Researcher: Which surface of the target does the binder cover? The target is a chagasin family peptidase inhibitor I42 from Calidithermus, possibly a single domain of it, and the binder is an 81-residue minibinder.

Target sequence: MSKVLTDADHDREVELRPGEELELRLKENPTTGYRWSLEAPDPALLQLLEDDFALAPGGAIGAGGERIFRFRAQAPGQLTLRLRHWQAWSGESSVERHFRLHLRVA

Starting binder: PSAAELMEEIEAIIARLAEMVEEMKELGRVDEREAEALLAKLKADGEELRRMGLAPPDFLQYVREAYKYIKHSYELYLASR

In silico complex, binder last:
Amino acid sequence: MSKVLTDADHDREVELRPGEELELRLKENPTTGYRWSLEAPDPALLQLLEDDFALAPGGAIGAGGERIFRFRAQAPGQLTLRLRHWQAWSGESSVERHFRLHLRVA
Amino acid sequence: PSAAELMEEIEAIIARLAEMVEEMKELGRVDEREAEALLAKLKADGEELRRMGLAPPDFLQYVREAYKYIKHSYELYLASR
Repeated sequence: MSKVLTDADHDREVELRPGEELELRLKENPTTGYRWSLEAPDPALLQLLEDDFALAPGGAIGAGGERIFRFRAQAPGQLTLRLRHWQAWSGESSVERHFRLHLRVA
Repeated sequence: PSAAELMEEIEAIIARLAEMVEEMKELGRVDEREAEALLAKLKADGEELRRMGLAPPDFLQYVREAYKYIKHSYELYLASR
């Protein structure tokens, strides 16, 4: 049982129940040098289950794909899930996009 | 791991990526330009970091993942021939 969200859901308020899974699919092209990086949420509230990359259909070199984050809601509470699309070794000045969700577990 | 151990792994992965890019160029198929651009960028960034005496773990993480994803994309291309 899971909700699936994408880039289009930026800044959205999302309600989850304990035990419910959330899948977040964000566009990413590993050949650009940029990667979505997750600010680790409090694991007592939200557990990270997966951080992996899926190629676009067709598998062409340079076509990109989606970075997939999967989480499980653990306990009632609220948090803001935050991610950055950046070249981490280059620092904050390299951030080209932010993504966030406002999660309420009830 | 030490900075020297991290840099050694970074350089090894970049070398493997360079070999794979040469294979892509020999096949002459599809635009390998993006893989070449990434290789050039990783070499330049790695060289600058080495000159500064740095071997950031997040650079190693990216290098590992980039190699894995490009290799996977290349393998799918080969299987589709």

Modeller: It covers two target loops, Pro30 to Gly33 and Gly59 to Gly62, neighboring strand residues including Arg35, Phe53, Leu55 and Arg67, and a helical patch at Ala88 and Trp89. The binder's third helix makes most of the contacts. All structures and binding effects here are model predictions, not experimental findings.

Researcher: What does Y74W, in that third helix, do?

Modeller: The mutant ranks better than the start and becomes the best design so far. Binder Tyr74 rests against target Ile61, whereas tryptophan finds no steady partner, and binder Glu34 loses its hydrogen bond to target Thr31. These losses do not explain the gain.

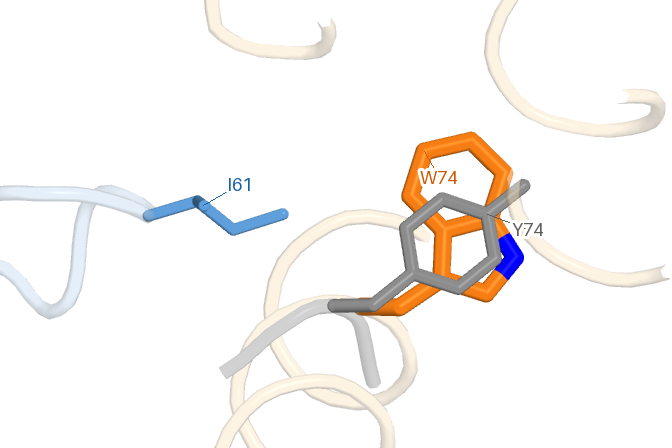
Y74W near target Ile61, with the old side chain gray, the new one orange and target residues blue. Only one of the repeated predictions is pictured each time, with dashes for its possible hydrogen bonds; the text goes by what most predictions agree on, which may be fewer bonds.

Researcher: And Y62F, in the same helix?

Modeller: Predicted affinity is about unchanged, so the edit is not kept. Binder Tyr62 hydrogen-bonds to the backbone of target Pro30 and Gly33. Phenylalanine lacks the hydroxyl for that, but still meets target Gly33 and Trp89 and adds packing against Pro30 and Arg35, which may compensate.

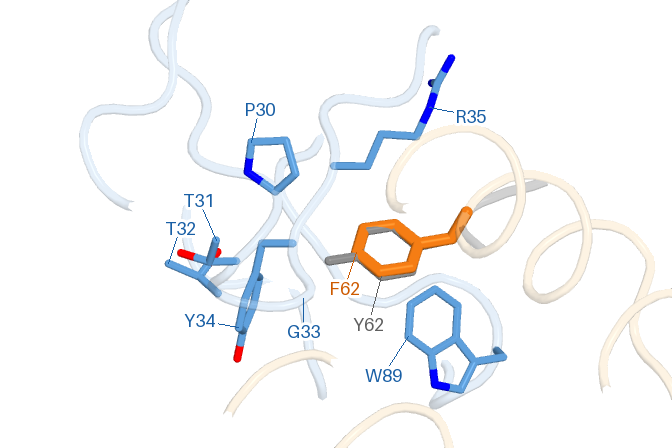
Y62F beside target Pro30 to Arg35 and Trp89.

Researcher: What about K25R in the first helix with Q61R in the third?

Modeller: This mutant ranks far worse and is discarded. It has no reliable binding pose. Binder Lys25 has no lasting target contact, but Gln61 grazes target Arg35, so an arginine there might be repelled. The pair cannot establish that.

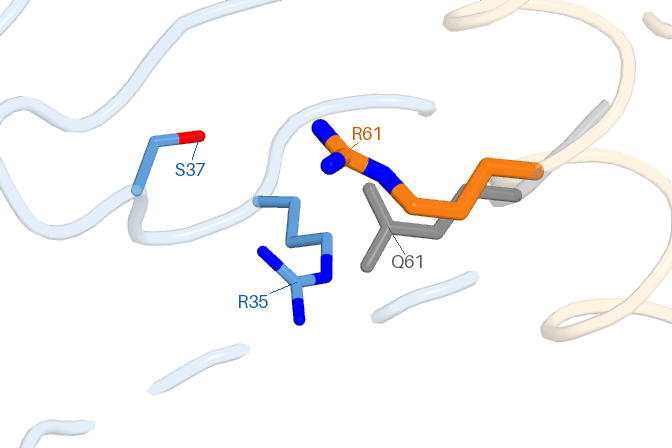
Q61R near target Arg35 and Ser37.

Researcher: How does L38Y, in the second helix, fare with S73D in the third?

Modeller: Predicted affinity falls sharply, and both are dropped. Binder Leu38 lies against target Thr31, and Ser73 hydrogen-bonds to the backbone of target Gly59 and Ile61. Extra bulk at the first site or charge at the second could be why the mutant cannot be placed with confidence.

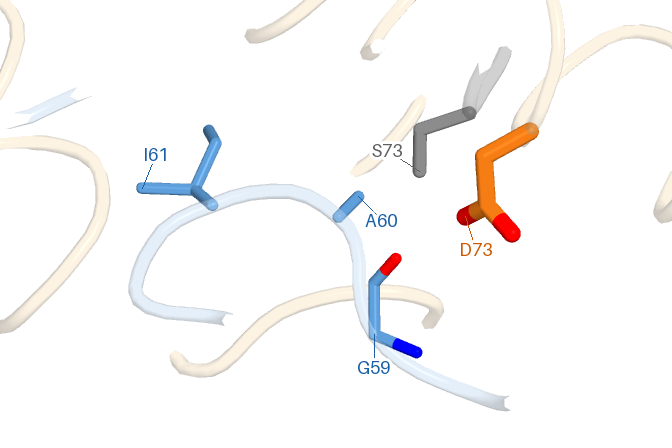
S73D beside target Gly59, Ala60 and Ile61.

Researcher: Suppose K25R is paired with D58E, in the third helix.

Modeller: That is computed to be favorable, and both edits join the best design so far. Binder Arg25 stays clear of the target, and the longer Glu58 touches target Ala88 just as aspartate does. The hydrogen bond to target Ile61's backbone now comes from binder Asp31 instead of Ser73. Neither edit can be credited alone.

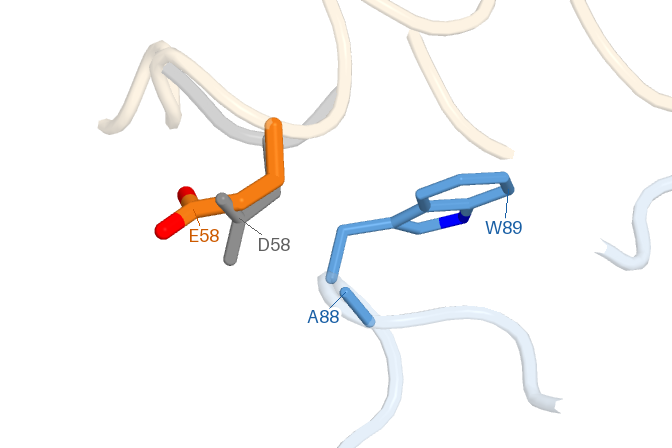
D58E near target Ala88 and Trp89.

Researcher: What happens with D31I, in a binder loop?

Modeller: It ranks far worse and is left out. Binder Asp31 sits against target Ile61 and hydrogen-bonds to its backbone. Isoleucine's side chain cannot make that bond, which may be why no convincing pose emerges.

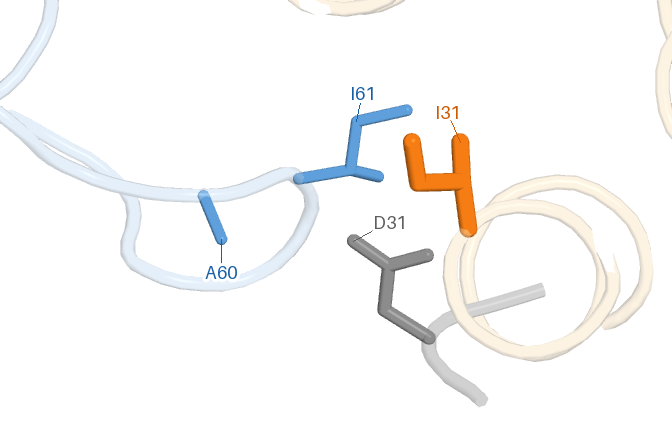
D31I beside target Ala60 and Ile61.

Researcher: And Y62F on the current background?

Modeller: Here predicted affinity rises, and the edit is carried forward. The binder again trades hydrogen bonds to the target backbone for ring contacts with Pro30 and Arg35, while binder Tyr69 leaves target Thr31. The local trade is the same as before, so the effect seems to depend on the rest of the design.

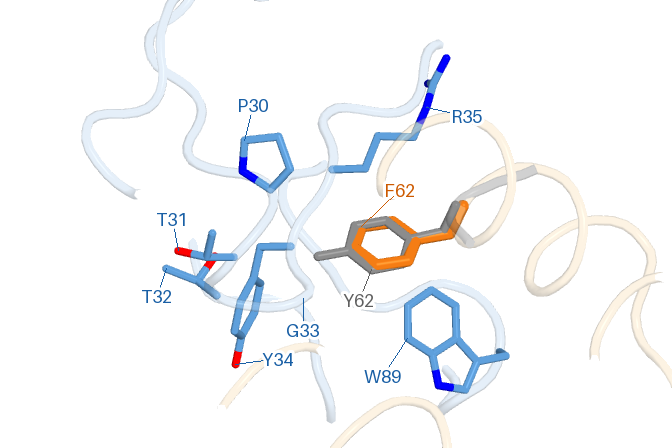
Y62F with target Pro30 to Arg35 and Trp89.

Researcher: What of E65S with S73D, both in the third helix?

Modeller: The pair is computed to be strongly unfavorable and is not kept. No dependable pose is found. Serine cannot form binder Glu65's salt bridges to target Arg35 and Arg67, and aspartate puts a charge where Ser73 meets nonpolar target Ile61. Either could be responsible.

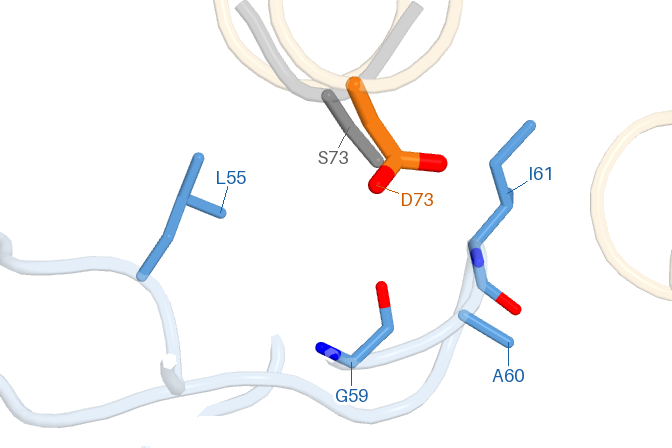
S73D near target Leu55 and Gly59 to Ile61.

Researcher: How about A18D in the first helix and I70L in the third?

Modeller: The mutant ranks better and is the new best design so far. The pose shifts around target Thr31. Binder Asp18 hydrogen-bonds to it where alanine makes no steady contact, and Leu70 packs against it where isoleucine only brushes it. Binder Ile14 and Phe62 also close in, while the second helix loses contacts. Threonine has both a hydroxyl and a methyl group, so this mixed pocket plausibly suits it, though the edits' shares are unknown.

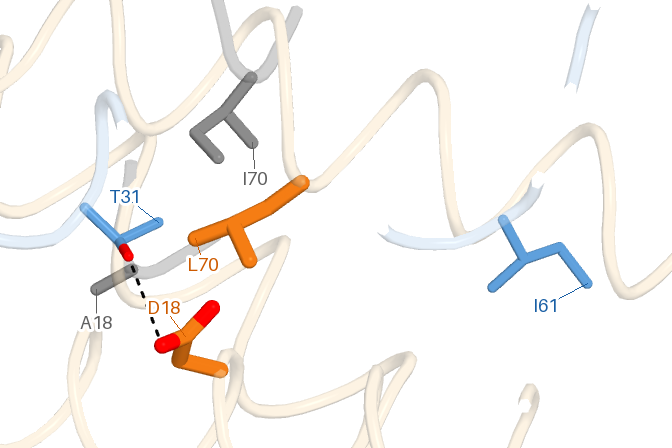
I70L and A18D with target Thr31 and Ile61.

Researcher: What does S73N do alone?

Modeller: Predicted affinity falls steeply, so serine stays. Binder Ser73 only skims target Ile61 and Gly62. Asparagine presses against Ile61, the pose moves, and binder Ile14 and Asp18 lose target Thr31. The larger side chain may leave too little room for the previous arrangement.

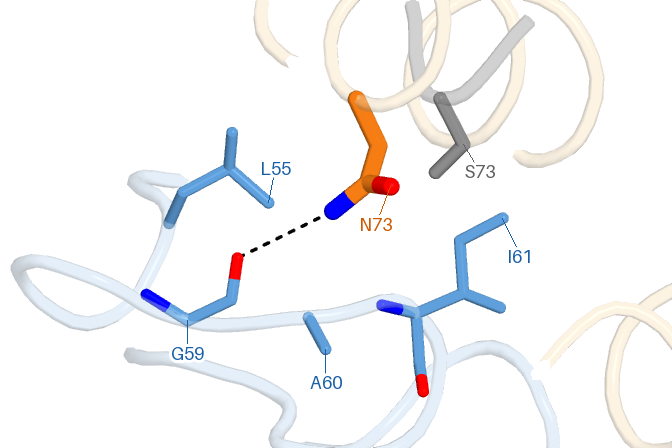
S73N near target Leu55 and Gly59 to Ile61, with the old binder laid onto the new pose.

Researcher: And Q61R by itself?

Modeller: It ranks worse and is set aside. Binder Gln61 lightly touches target Arg35 and Arg67. Arginine lies right against Arg35, and repulsion between their positive charges is the likely cost.

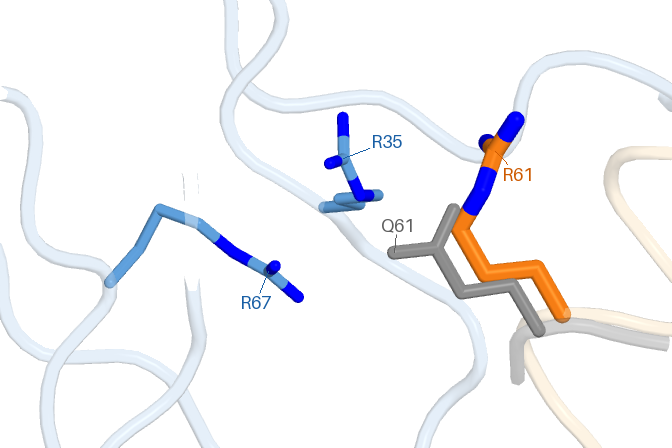
Q61R facing target Arg35 and Arg67.

Researcher: What comes of F62T?

Modeller: The edit is computed to be unfavorable, so phenylalanine remains. The binder's ring spans target Thr31, Thr32, Gly33 and Trp89, but threonine reaches only the last two. Since tyrosine also serves here, the site appears to prefer a large aromatic group.

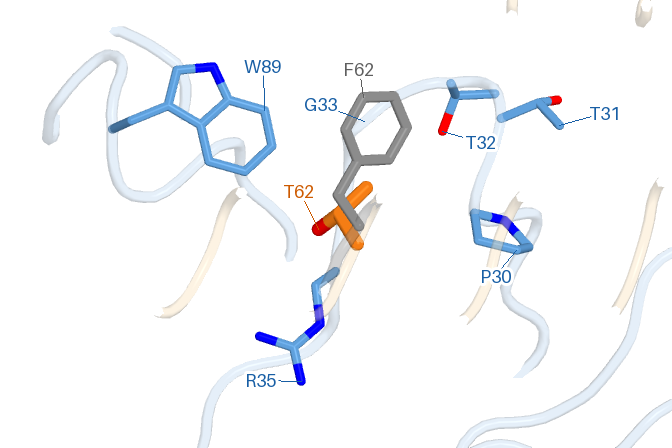
F62T amid target Pro30 to Gly33, Arg35 and Trp89.

Researcher: What about A15S in the first helix with L76I in the third?

Modeller: The mutant ranks about the same and is not adopted. Binder position 15 has no steady target contact either way. Binder Leu76 covers target Gly59, Ala60 and Ile61, and the similarly sized, nonpolar isoleucine loses only Ala60.

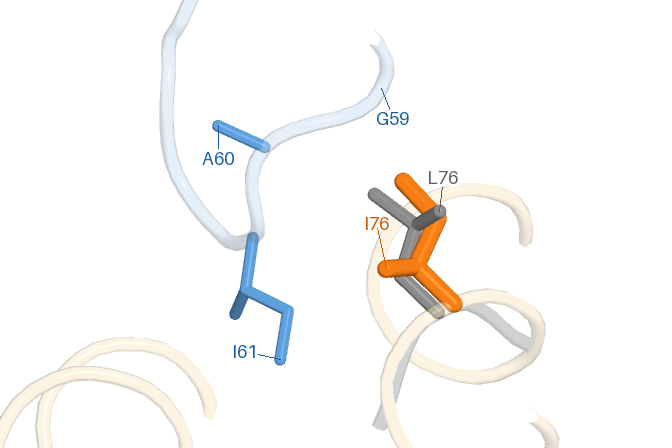
L76I against target Gly59, Ala60 and Ile61.

Researcher: And W74Y, restoring the original residue?

Modeller: Predicted affinity holds level, and tryptophan stays. Neither ring keeps a target contact in this pose, so the earlier advantage of binder Trp74 may be specific to its background.

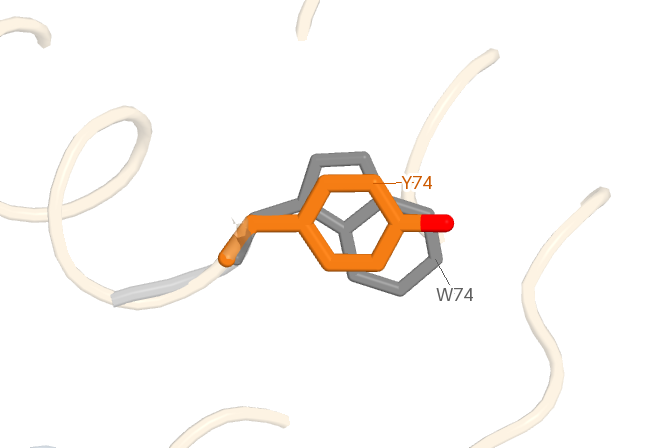
W74Y, with no target residue close enough to be drawn.

Researcher: How do S73N and L76I do together?

Modeller: They rank far worse and are dropped. Both binder positions face the target loop around Ile61, and the mutant has no trustworthy pose. Asparagine is the likelier cause, given its result alone and the apparent tolerance of L76I.

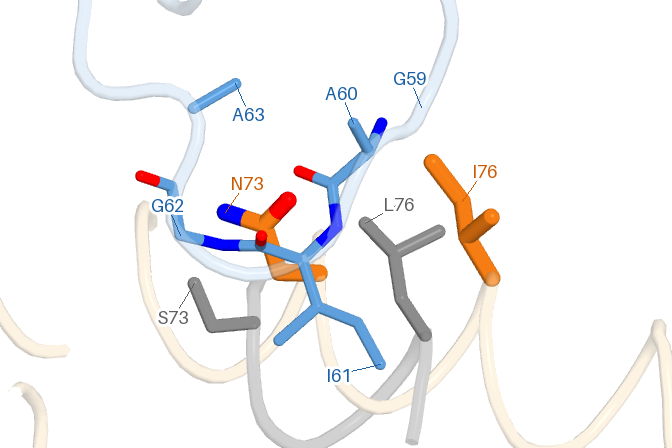
S73N and L76I near target Gly59 to Ala63, with the mutant laid onto the earlier design's pose.

Researcher: What about M24R, in the first helix, with L76Y?

Modeller: Predicted affinity falls, and neither is kept. Binder Arg24 loses methionine's faint contact with target Ile61. Binder Tyr76 keeps Ile61 but gives up Gly59 and Ala60. The ring may fit this loop less closely than leucine, but the edits are not separated.

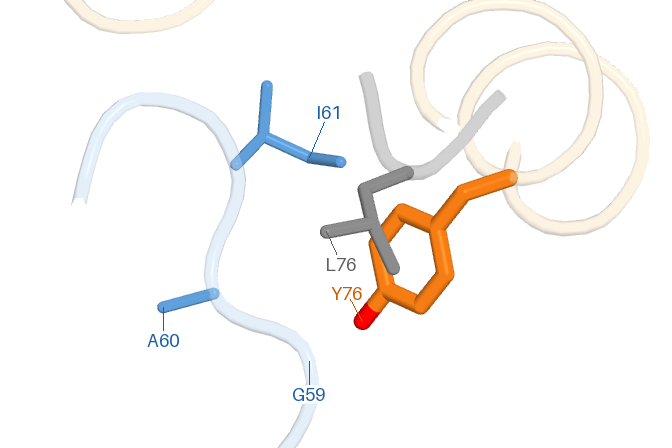
L76Y beside target Gly59, Ala60 and Ile61.

Researcher: And H72R, in the third helix, with S73N?

Modeller: That combination ranks worse, leaving the best design so far unchanged. Binder Arg72 rests on target Leu55 as histidine does. Binder Asn73 again meets target Ile61, the pose shifts, and binder Ile14 and Asp18 come away from target Thr31. The contacts do not explain why the loss is milder than with S73N alone.

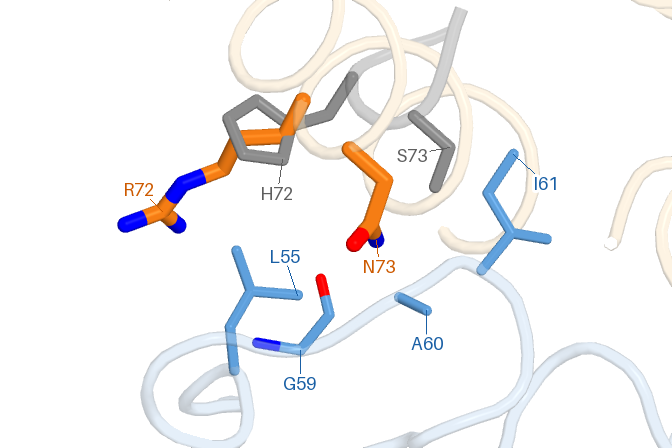
S73N and H72R near target Leu55 and Gly59 to Ile61, with the old binder laid onto the new pose.

Researcher: What does R64D, also in the third helix, do with L76I?

Modeller: The pair is computed to be neutral and is not carried forward. Binder position 64 has no steady target partner with either charge. Binder Ile76 again holds target Gly59 and Ile61 without Ala60, and binder Ser73 gains a hydrogen bond to target Gly62's backbone.

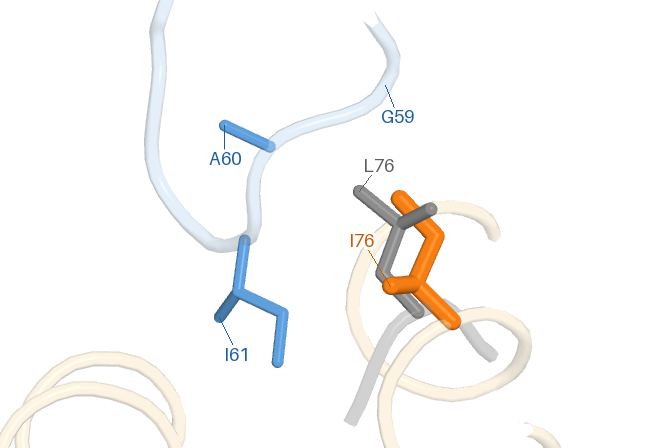
L76I near target Gly59, Ala60 and Ile61.

Researcher: Which design is best overall?

Modeller: The one carrying A18D, K25R, D58E, Y62F, I70L and Y74W. It ranks far better than the start, with a confidently predicted interface.

Final binder: PSAAELMEEIEAIIARLDEMVEEMRELGRVDEREAEALLAKLKADGEELRRMGLAPPEFLQFVREAYKYLKHSWELYLASR

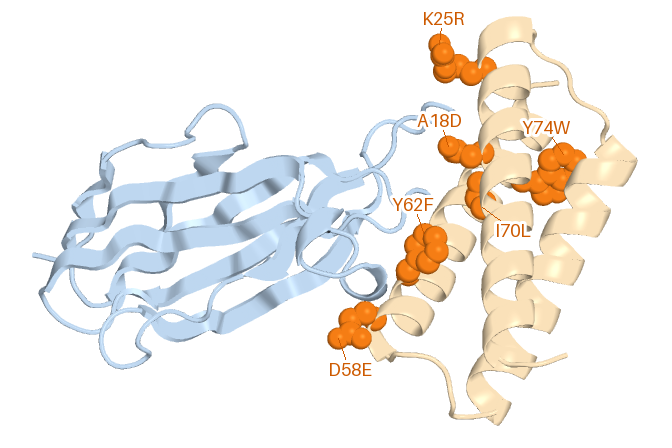
The final complex, with the target pale blue, the binder pale orange and side chains that differ from the start as orange spheres.

Researcher: So what does this target want from a binder?

Modeller: The predictions favor enclosing target Thr31 with a hydrogen-bonding partner, binder Asp18, and the largely nonpolar Ile14, Phe62, Ala66, Tyr69 and Leu70. They favor an aromatic ring at binder position 62, which joins Glu58 and Phe59 against target Trp89. Binder Glu65 supplies an acid for target Arg67, despite lying near target Glu28. Binder Lys68, Tyr69 and His72 cover target Leu55, and leucine or isoleucine at 76 suits the target's Gly59 to Ile61 loop.

The predictions favor a small serine at binder position 73, as every mutant with asparagine or aspartate there ranks worse, though aspartate appears only in pairs. They also argue against a positive charge at binder position 61, threonine in place of the ring at 62 and, at least in the earlier pose, isoleucine in place of binder Asp31.